Side-chain substitutions in a minibinder designed against a Halobacteriales metal-binding protein

The target was a metal-binding protein from Halobacteriales, taken as this sequence: MQKTELLHLHSLFAELKRHLEREDAIDGPLEPYESMAVRPAHAHRSKDRHREATIELASTIADELAKNSKYADDGQVSTAAADG

The starting design was a 74-residue minibinder: MAALIAALRALANFIKNDDDDDDDKESKILAYLVSKLLKAVPYFPPSVLESISEKSGNPFLREAANDVLKFLSQ

Modelled complex:
Amino acid sequence: MQKTELLHLHSLFAELKRHLEREDAIDGPLEPYESMAVRPAHAHRSKDRHREATIELASTIADELAKNSKYADDGQVSTAAADG
Amino acid sequence: MAALIAALRALANFIKNDDDDDDDKESKILAYLVSKLLKAVPYFPPSVLESISEKSGNPFLREAANDVLKFLSQ
Repeated sequence: MQKTELLHLHSLFAELKRHLEREDAIDGPLEPYESMAVRPAHAHRSKDRHREATIELASTIADELAKNSKYADDGQVSTAAADG
Repeated sequence: MAALIAALRALANFIKNDDDDDDDKESKILAYLVSKLLKAVPYFPPSVLESISEKSGNPFLREAANDVLKFLSQ
């Protein structure tokens, strides 16, 4: 994909992150992404830097959402322990 | 939320495995995955979608962004 499309994806995920923070759906810093110090507005940064940051941002959002959803329905991870 | 998580993970994997030589198949796959993401979230800022609809070199992605923009403007 071209750099323009990659920058668009990076921007999309960054706005999703902001939205989810406003809704309290994710909490705390997205440290792997934050420490990379690459943001969508940094158009001068290389395509490879943006690719790495974009992958990390999407993955980290997904992992944070999974943590929050898990306390609600993670299959009651204590499998069958109480079913007797 | 499961649909959103799955869409995000699929996009991350797609971006990880993507190369510089886009073809119609890869362009359609990207647009499909982005469409799944956008359907899983009830809100996106119009500015990013406007930029995609105006400037993306991927015609399928432009169409997906434009469809969401029309929905948001109703």

All structures and binding outcomes were predictions from modelled interfaces, and none was measured.

The first trial applied Asp20→Gly + Phe44→Ile to the starting design, the initial parent. Both sat in binder loops, Asp20 forming a salt bridge with target Lys47 and Phe44 resting against target Leu12 and Leu16. Bearing these edits, the binder was predicted to bind about as strongly as before, and the parent was kept. The replacements only grazed the target, but new contacts from binder Lys16 and Pro42 may have compensated.

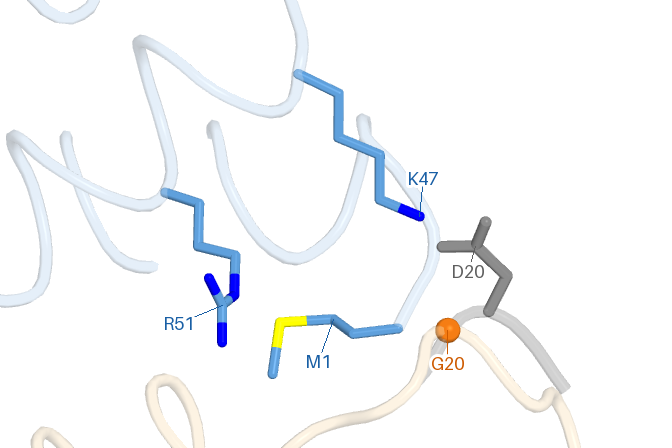
Asp20→Gly beside target Met1, Lys47 and Arg51, with the old side chain gray, the new residue orange and target residues blue. Only one of the repeated predictions is pictured each time, with dashes for its possible hydrogen bonds; the text goes by what most predictions agree on, which may be fewer bonds.

Trial 2 combined Ile15→Val + Asn58→Glu. Ile15, in the first helix, lay against target Leu9 and Ile55, while the loop backbone at Asn58 hydrogen-bonded to target Glu5. The modelled interface was likely as good as the parent's, and neither edit was retained. Valine kept Ile55 but lost Leu9. Glutamate bonded to target Thr4 and His8, a gain perhaps offset by repulsion from Glu5.

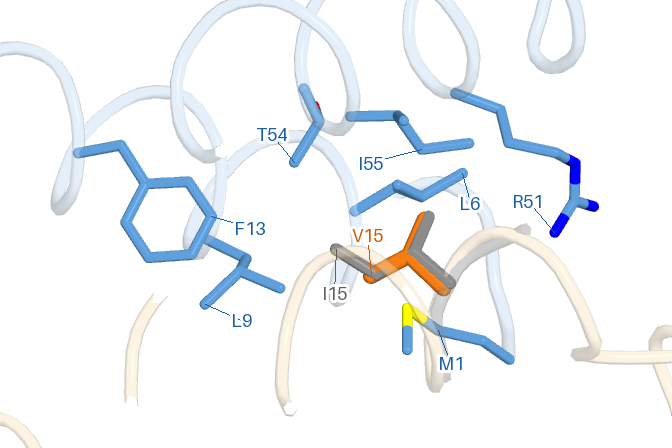
Ile15→Val among target Leu9, Phe13, Arg51 and Ile55.

In trial 3, Leu4→Ala + Ser56→Asn changed a first-helix leucine touching target Leu16 and Leu65 and a loop serine bonded to target Glu5. The variant showed essentially unchanged predicted binding and was set aside. Alanine made no steady contact, while asparagine lay against Glu5 and bonded to target His8. Either the leucine contributed little or the asparagine made up for it.

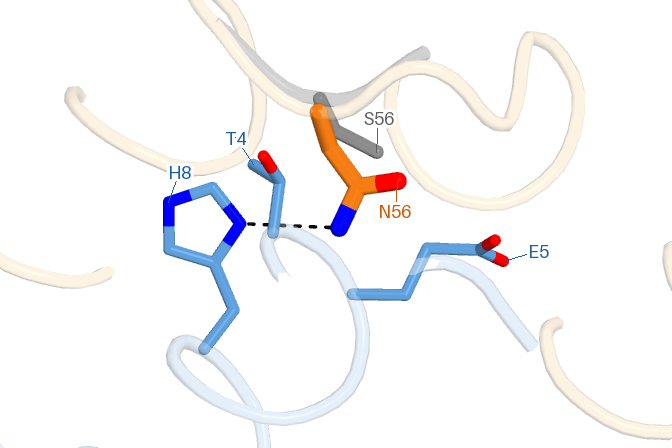
Ser56→Asn near target Thr4, Glu5 and His8.

Trial 4, Leu4→His + Asp22→Glu, altered the same leucine and a loop aspartate that hydrogen-bonded to the backbone of target Met1 and Gln2. The edits yielded a binder computed to be roughly equivalent to the parent, which stayed. Histidine still reached target Leu65, but glutamate found no lasting partner, suggesting that the Asp22 bonds were dispensable.

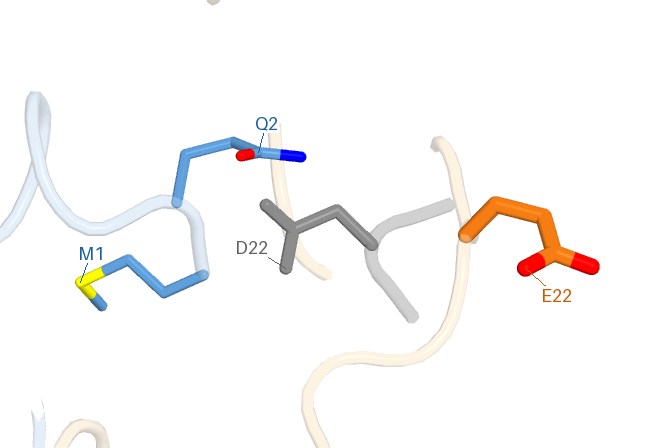
Asp22→Glu beside target Met1 and Gln2.

Trial 5 introduced Ile15→Lys + Pro45→Met. Ile15 had covered target Leu9 and Ile55, and Pro45, in a loop, had met target Glu15. Once the edits were made, the predicted interaction was severely undermined, and they were discarded. The binder could not be placed reliably, so its new contacts were unknown. Burying a charge among nonpolar side chains was a plausible cause, although losing the rigid proline could also have mattered.

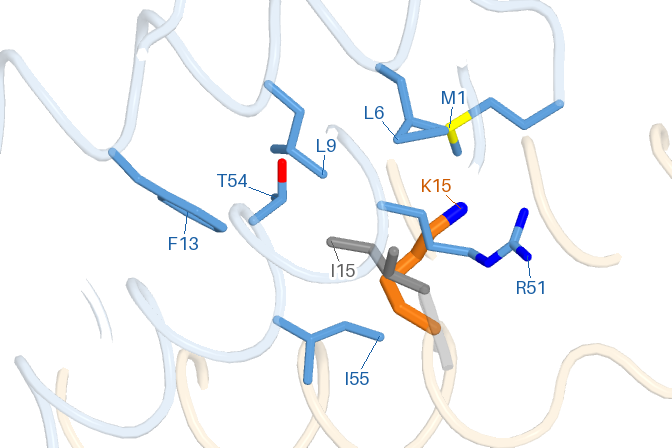
Ile15→Lys with target Leu9, Phe13, Arg51 and Ile55.

In trial 6, Asp20→Gln + Ser51→Thr replaced the salt-bridge partner of target Lys47 and a third-helix serine bonded to target His8. With both edits, the binder was expected to bind with similar strength, leaving the parent in place. Neither new residue engaged the target firmly, and binder Asp18 lost its salt bridge to target Arg51. New backbone hydrogen bonds to that arginine may have balanced the losses.

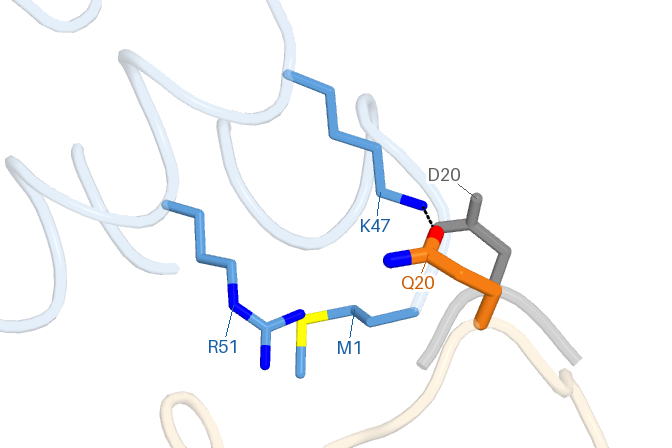
Asp20→Gln near target Met1, Lys47 and Arg51.

Trial 7 made Leu8→Ala + Val41→Thr. Leu8 reached from the first helix to target Phe13, Leu16, Ala58, Ile61 and Ala62, and the loop residue Val41 also touched Leu16. The computed interface was probably on a par with that of the parent, which was retained. Alanine kept only Phe13, threonine skimmed the surface, and binder Ile5 picked up Ala62. The contacts did not fully explain why so much lost packing cost so little.

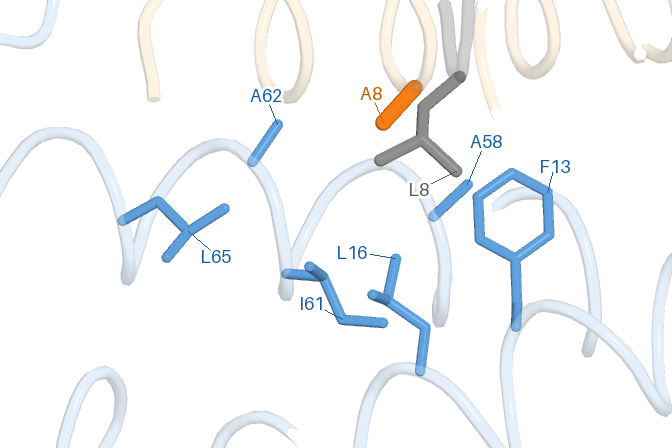
Leu8→Ala facing target Phe13, Leu16, Ala58, Ile61 and Ala62.

Trial 8, Phe44→Ile + Gly57→Pro, removed the ring lying on target Leu12 and Leu16 and a loop glycine whose backbone bonded to target Glu5. The variant showed little change in modelled binding and was not adopted. Isoleucine held no steady contact. Proline, which lacks an amide hydrogen, lost the bond but settled against target Gln2, Thr4 and Glu5, possibly an even exchange.

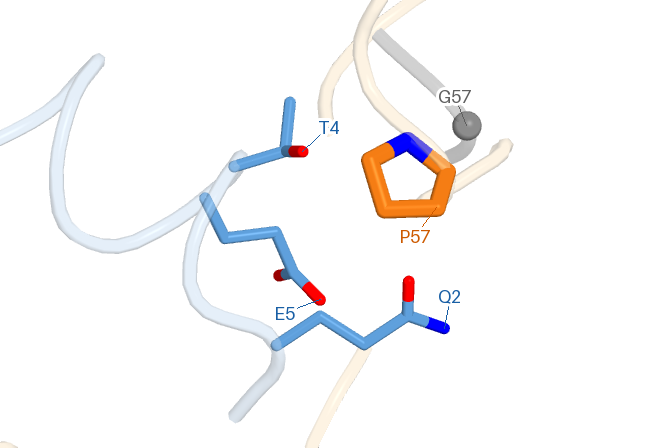
Gly57→Pro beside target Gln2, Thr4 and Glu5.

Trial 9 paired Asp18→Tyr + Gly57→His, changing that glycine again along with a loop aspartate that bonded to the backbone of target Met1 and formed a salt bridge with target Arg51. The resulting binder was predicted to be comparable to the parent and did not replace it. Tyrosine kept only packing against Met1. Histidine preserved the backbone bond to target Glu5 and added a bond to target Gln2, which may have offset the losses.

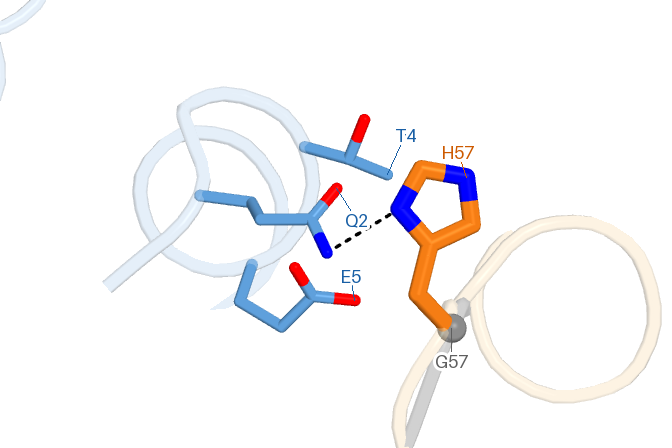
Gly57→His beside target Gln2, Thr4 and Glu5.

Trial 10 tested Met1→Ser + Lys55→Thr. The binder's own Met1 had leaned on target Leu65, and Lys55, in the third helix, had only brushed target Thr4 and His8. With the edits in place, the predicted interaction was strengthened, and this design became the parent. Serine hydrogen-bonded to target Ser69 and threonine to His8. Short hydroxyl-bearing side chains probably formed defined contacts more readily than the long, flexible originals, though neither edit was tested alone.

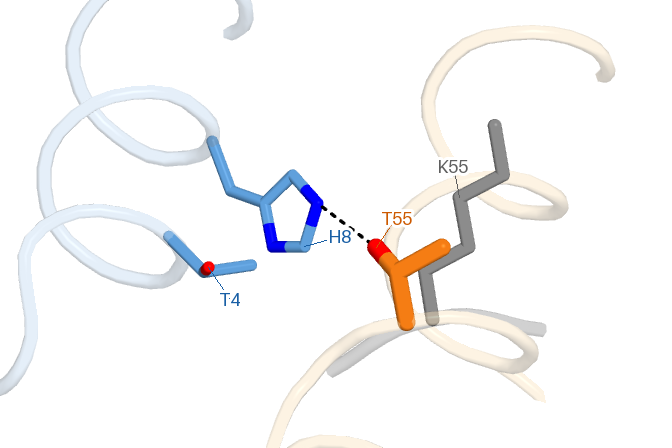
Lys55→Thr near target Thr4 and His8.

Trial 11 applied Ile15→Trp + Gly57→His to the new parent, in which Ile15 touched target Met1, Leu9 and Ile55 and Gly57 still bonded to target Glu5. So edited, the binder was predicted to bind far less strongly and was rejected. Tryptophan additionally reached target Phe13 and Thr54, but target Arg51 lost both its bond to the position 15 backbone and its salt bridge with binder Asp18. Since Gly57→His had been tolerated in trial 9, crowding by the large indole was the likelier cause.

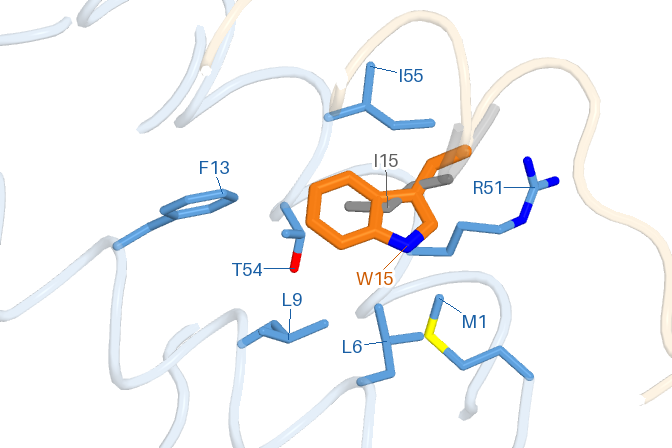
Ile15→Trp among target Met1, Leu9, Phe13, Arg51, Thr54 and Ile55.

In trial 12, Arg9→Lys + Leu30→Asn replaced a first-helix arginine that touched target Ala62 and paired with target Asp63, and a second-helix leucine lying on target Leu9. The modelled interface was likely much worse than the parent's, and the edits were dropped. Lysine kept Ala62 without the salt bridge, and asparagine lost Leu9. Shorter reach at one site, polarity on a nonpolar patch at the other, or both could have been responsible.

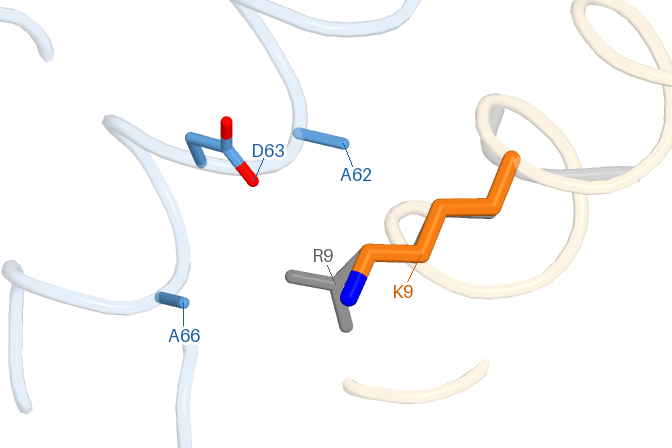
Arg9→Lys opposite target Ala62, Asp63 and Ala66.

Trial 13 made Leu37→Phe + Ser51→Lys. Leu37, in the second helix, had contacted target Phe13, and Ser51 had bonded to target His8. The variant showed about the same predicted binding, so the parent stood. The ring spread across target Leu12, Phe13 and Leu16, but binder Phe44 lost Leu16 and lysine scarcely met His8. The gains and losses may have cancelled.

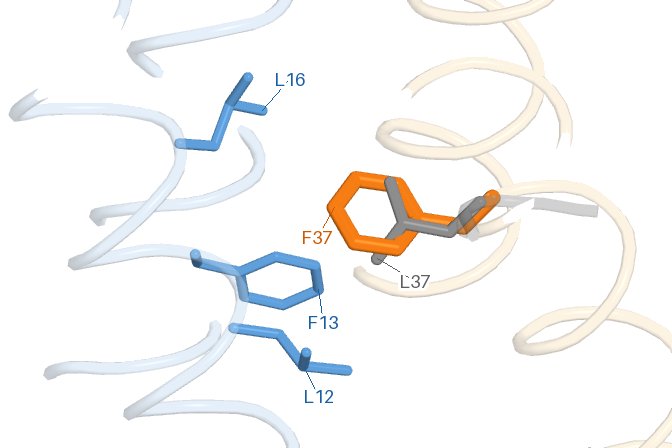
Leu37→Phe against target Leu12, Phe13 and Leu16.

Trial 14, Ile15→Val + Asp18→Ser, shortened two residues that both engaged target Met1 and Arg51. It gave a binder of much the same expected affinity, which was not carried forward. Valine again lost target Leu9 while holding target Ile55. Serine kept the bond to Met1 and met Arg51 through its backbone, suggesting that a charge at position 18 was not essential.

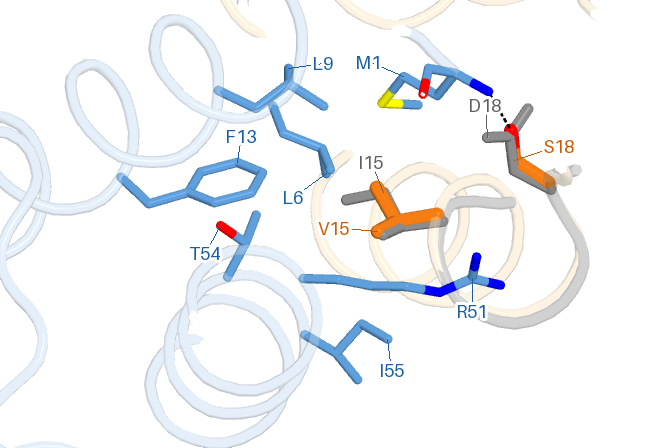
Ile15→Val + Asp18→Ser with target Met1, Leu9, Arg51 and Ile55.

Trial 15 introduced Leu8→Tyr + Ser56→His. Leu8 had occupied the patch around target Phe13, Leu16 and Ala62, and Ser56 had bonded to target Glu5. After these edits the computed interaction was weakened, and the parent was kept. Tyrosine left those three patch residues and reached target Leu20 and Leu65, while histidine touched Glu5 without bonding. Binder Leu4, Phe44 and Pro45 also lost contacts, consistent with an oversized ring disturbing the fit, although the histidine may have contributed.

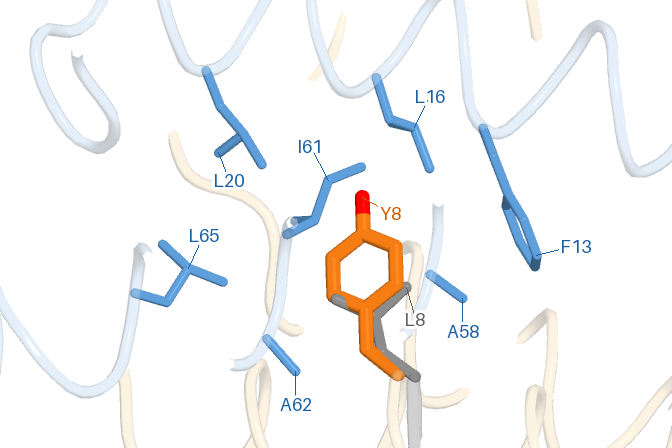
Leu8→Tyr among target Phe13, Leu16, Leu20, Ala58, Ile61 and Leu65.

In trial 16, Asp19→Asn + Asp20→Gly removed two loop charges. Asp19 had shared a backbone hydrogen bond with target Met1, and Asp20 had paired with target Lys47 and Arg51. Carrying both edits, the binder was predicted to bind about as well as the parent, which remained. Those interactions vanished, as did the salt bridge from binder Asp18. Such ion pairs were perhaps worth little where water could compete for them.

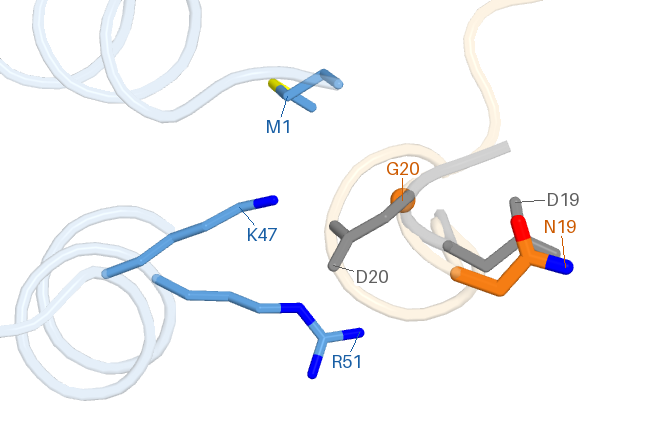
Asp19→Asn + Asp20→Gly near target Met1, Lys47 and Arg51.

Trial 17, Lys16→Arg + Gly57→Gln, changed a first-helix lysine resting on target Ile55 and the glycine bonded to target Glu5. The modelled interface was likely equal to the parent's, and neither edit was kept. Both contacts survived, presumably because arginine offered a similar aliphatic stem and the bond at position 57 needed only the backbone.

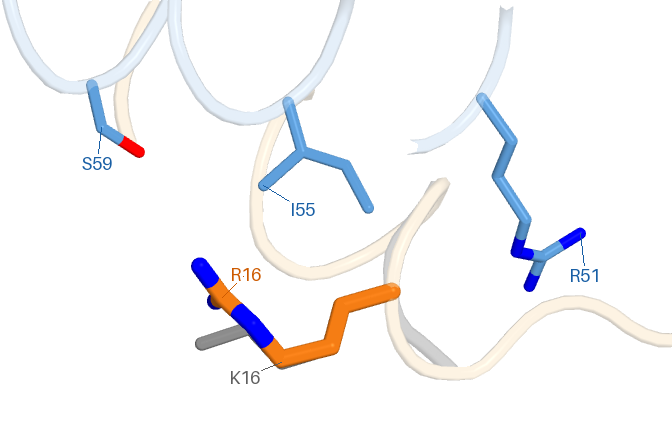
Lys16→Arg beside target Arg51, Ile55 and Ser59.

Trial 18 combined Leu37→Phe + Tyr43→Val, at the leucine touching target Phe13 and a loop tyrosine touching target His19. The variant showed no clear change in predicted binding and was set aside. Phenylalanine again added target Leu12 and Leu16, and valine still met His19. As in trial 13, broader contact at position 37 brought no evident benefit.

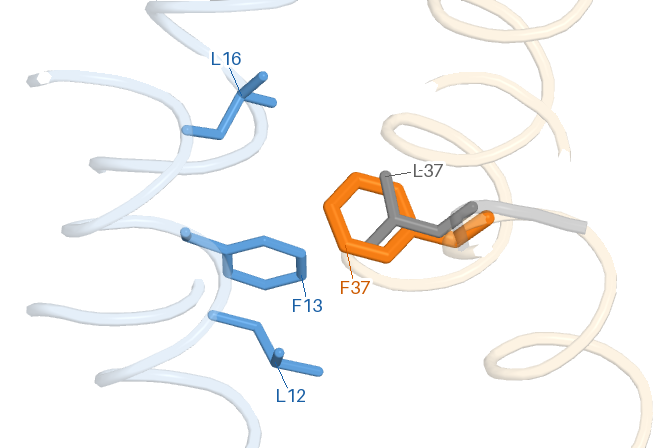
Leu37→Phe with target Leu12, Phe13 and Leu16.

Trial 19 made Ala2→Phe + Leu8→Val in the first helix. Ala2 had no steady partner, whereas Leu8 contacted target Phe13, Leu16, Ala58, Ile61 and Ala62. Together the edits yielded a binder predicted to be tighter, and both were kept. Valine retained Phe13, Ala58 and Ala62, and phenylalanine lightly brushed target Tyr71, against which binder Leu4 now also lay. The helix may have seated more comfortably, but the contacts offered no clear explanation, and neither edit could be credited alone.

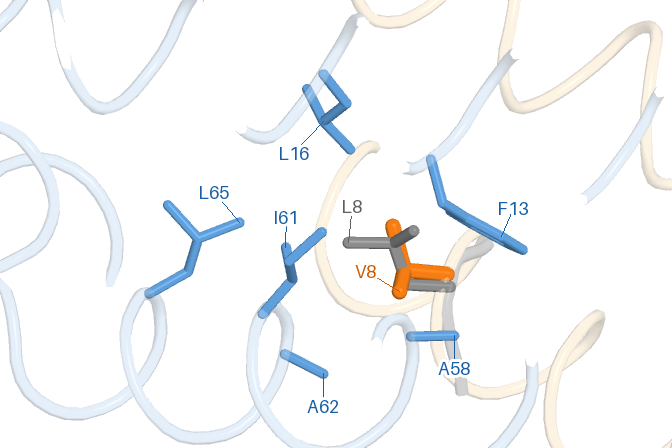
Leu8→Val facing target Phe13, Leu16, Ala58, Ile61 and Ala62.

The best design overall carried Met1→Ser + Ala2→Phe + Leu8→Val + Lys55→Thr. Its interface was modelled with confidence, and its predicted binding was far better than that of the starting design. Its sequence was: SFALIAAVRALANFIKNDDDDDDDKESKILAYLVSKLLKAVPYFPPSVLESISETSGNPFLREAANDVLKFLSQ

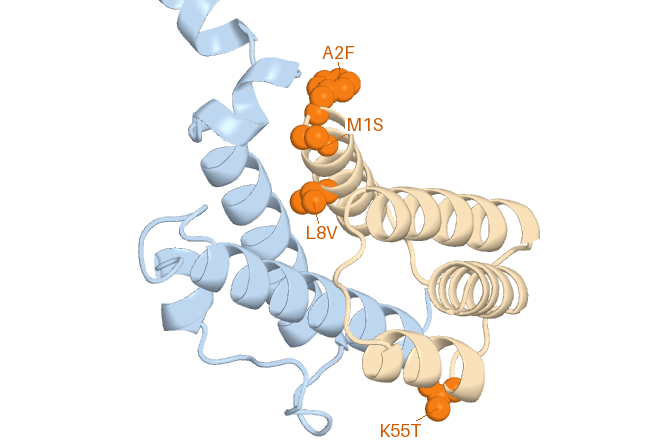
The final complex, with the target pale blue, the binder pale orange and side chains differing from the start as orange spheres.

Taken together, the predictions favored a nonpolar binder face built from side chains of moderate size. Binder Leu4, Ile5, Val8, Leu11 and Ile15 covered the target surface running from Leu9 and Ile55 past Phe13 to Leu65 and Tyr71, while binder Leu37, Phe44, Val48 and Ile52 gathered around target Leu12. Position 8 accepted alanine, valine or leucine, with valine in the best design, and position 15 accepted isoleucine or valine. At the edges, the predictions favored short hydrogen-bonding residues at binder positions 1 and 55, and keeping Arg9 opposite target Asp63 together with Leu30 against target Leu9. The binder's acidic loop and its contacts with target Glu5 tolerated considerable change.

The edits to avoid, with the caution that each was tested in a pair, were a large aromatic residue at binder position 8 or 15, lysine at position 15, and the joint loss of Arg9 and Leu30. In these models, a comfortable fit appeared to count for more than reaching additional target residues.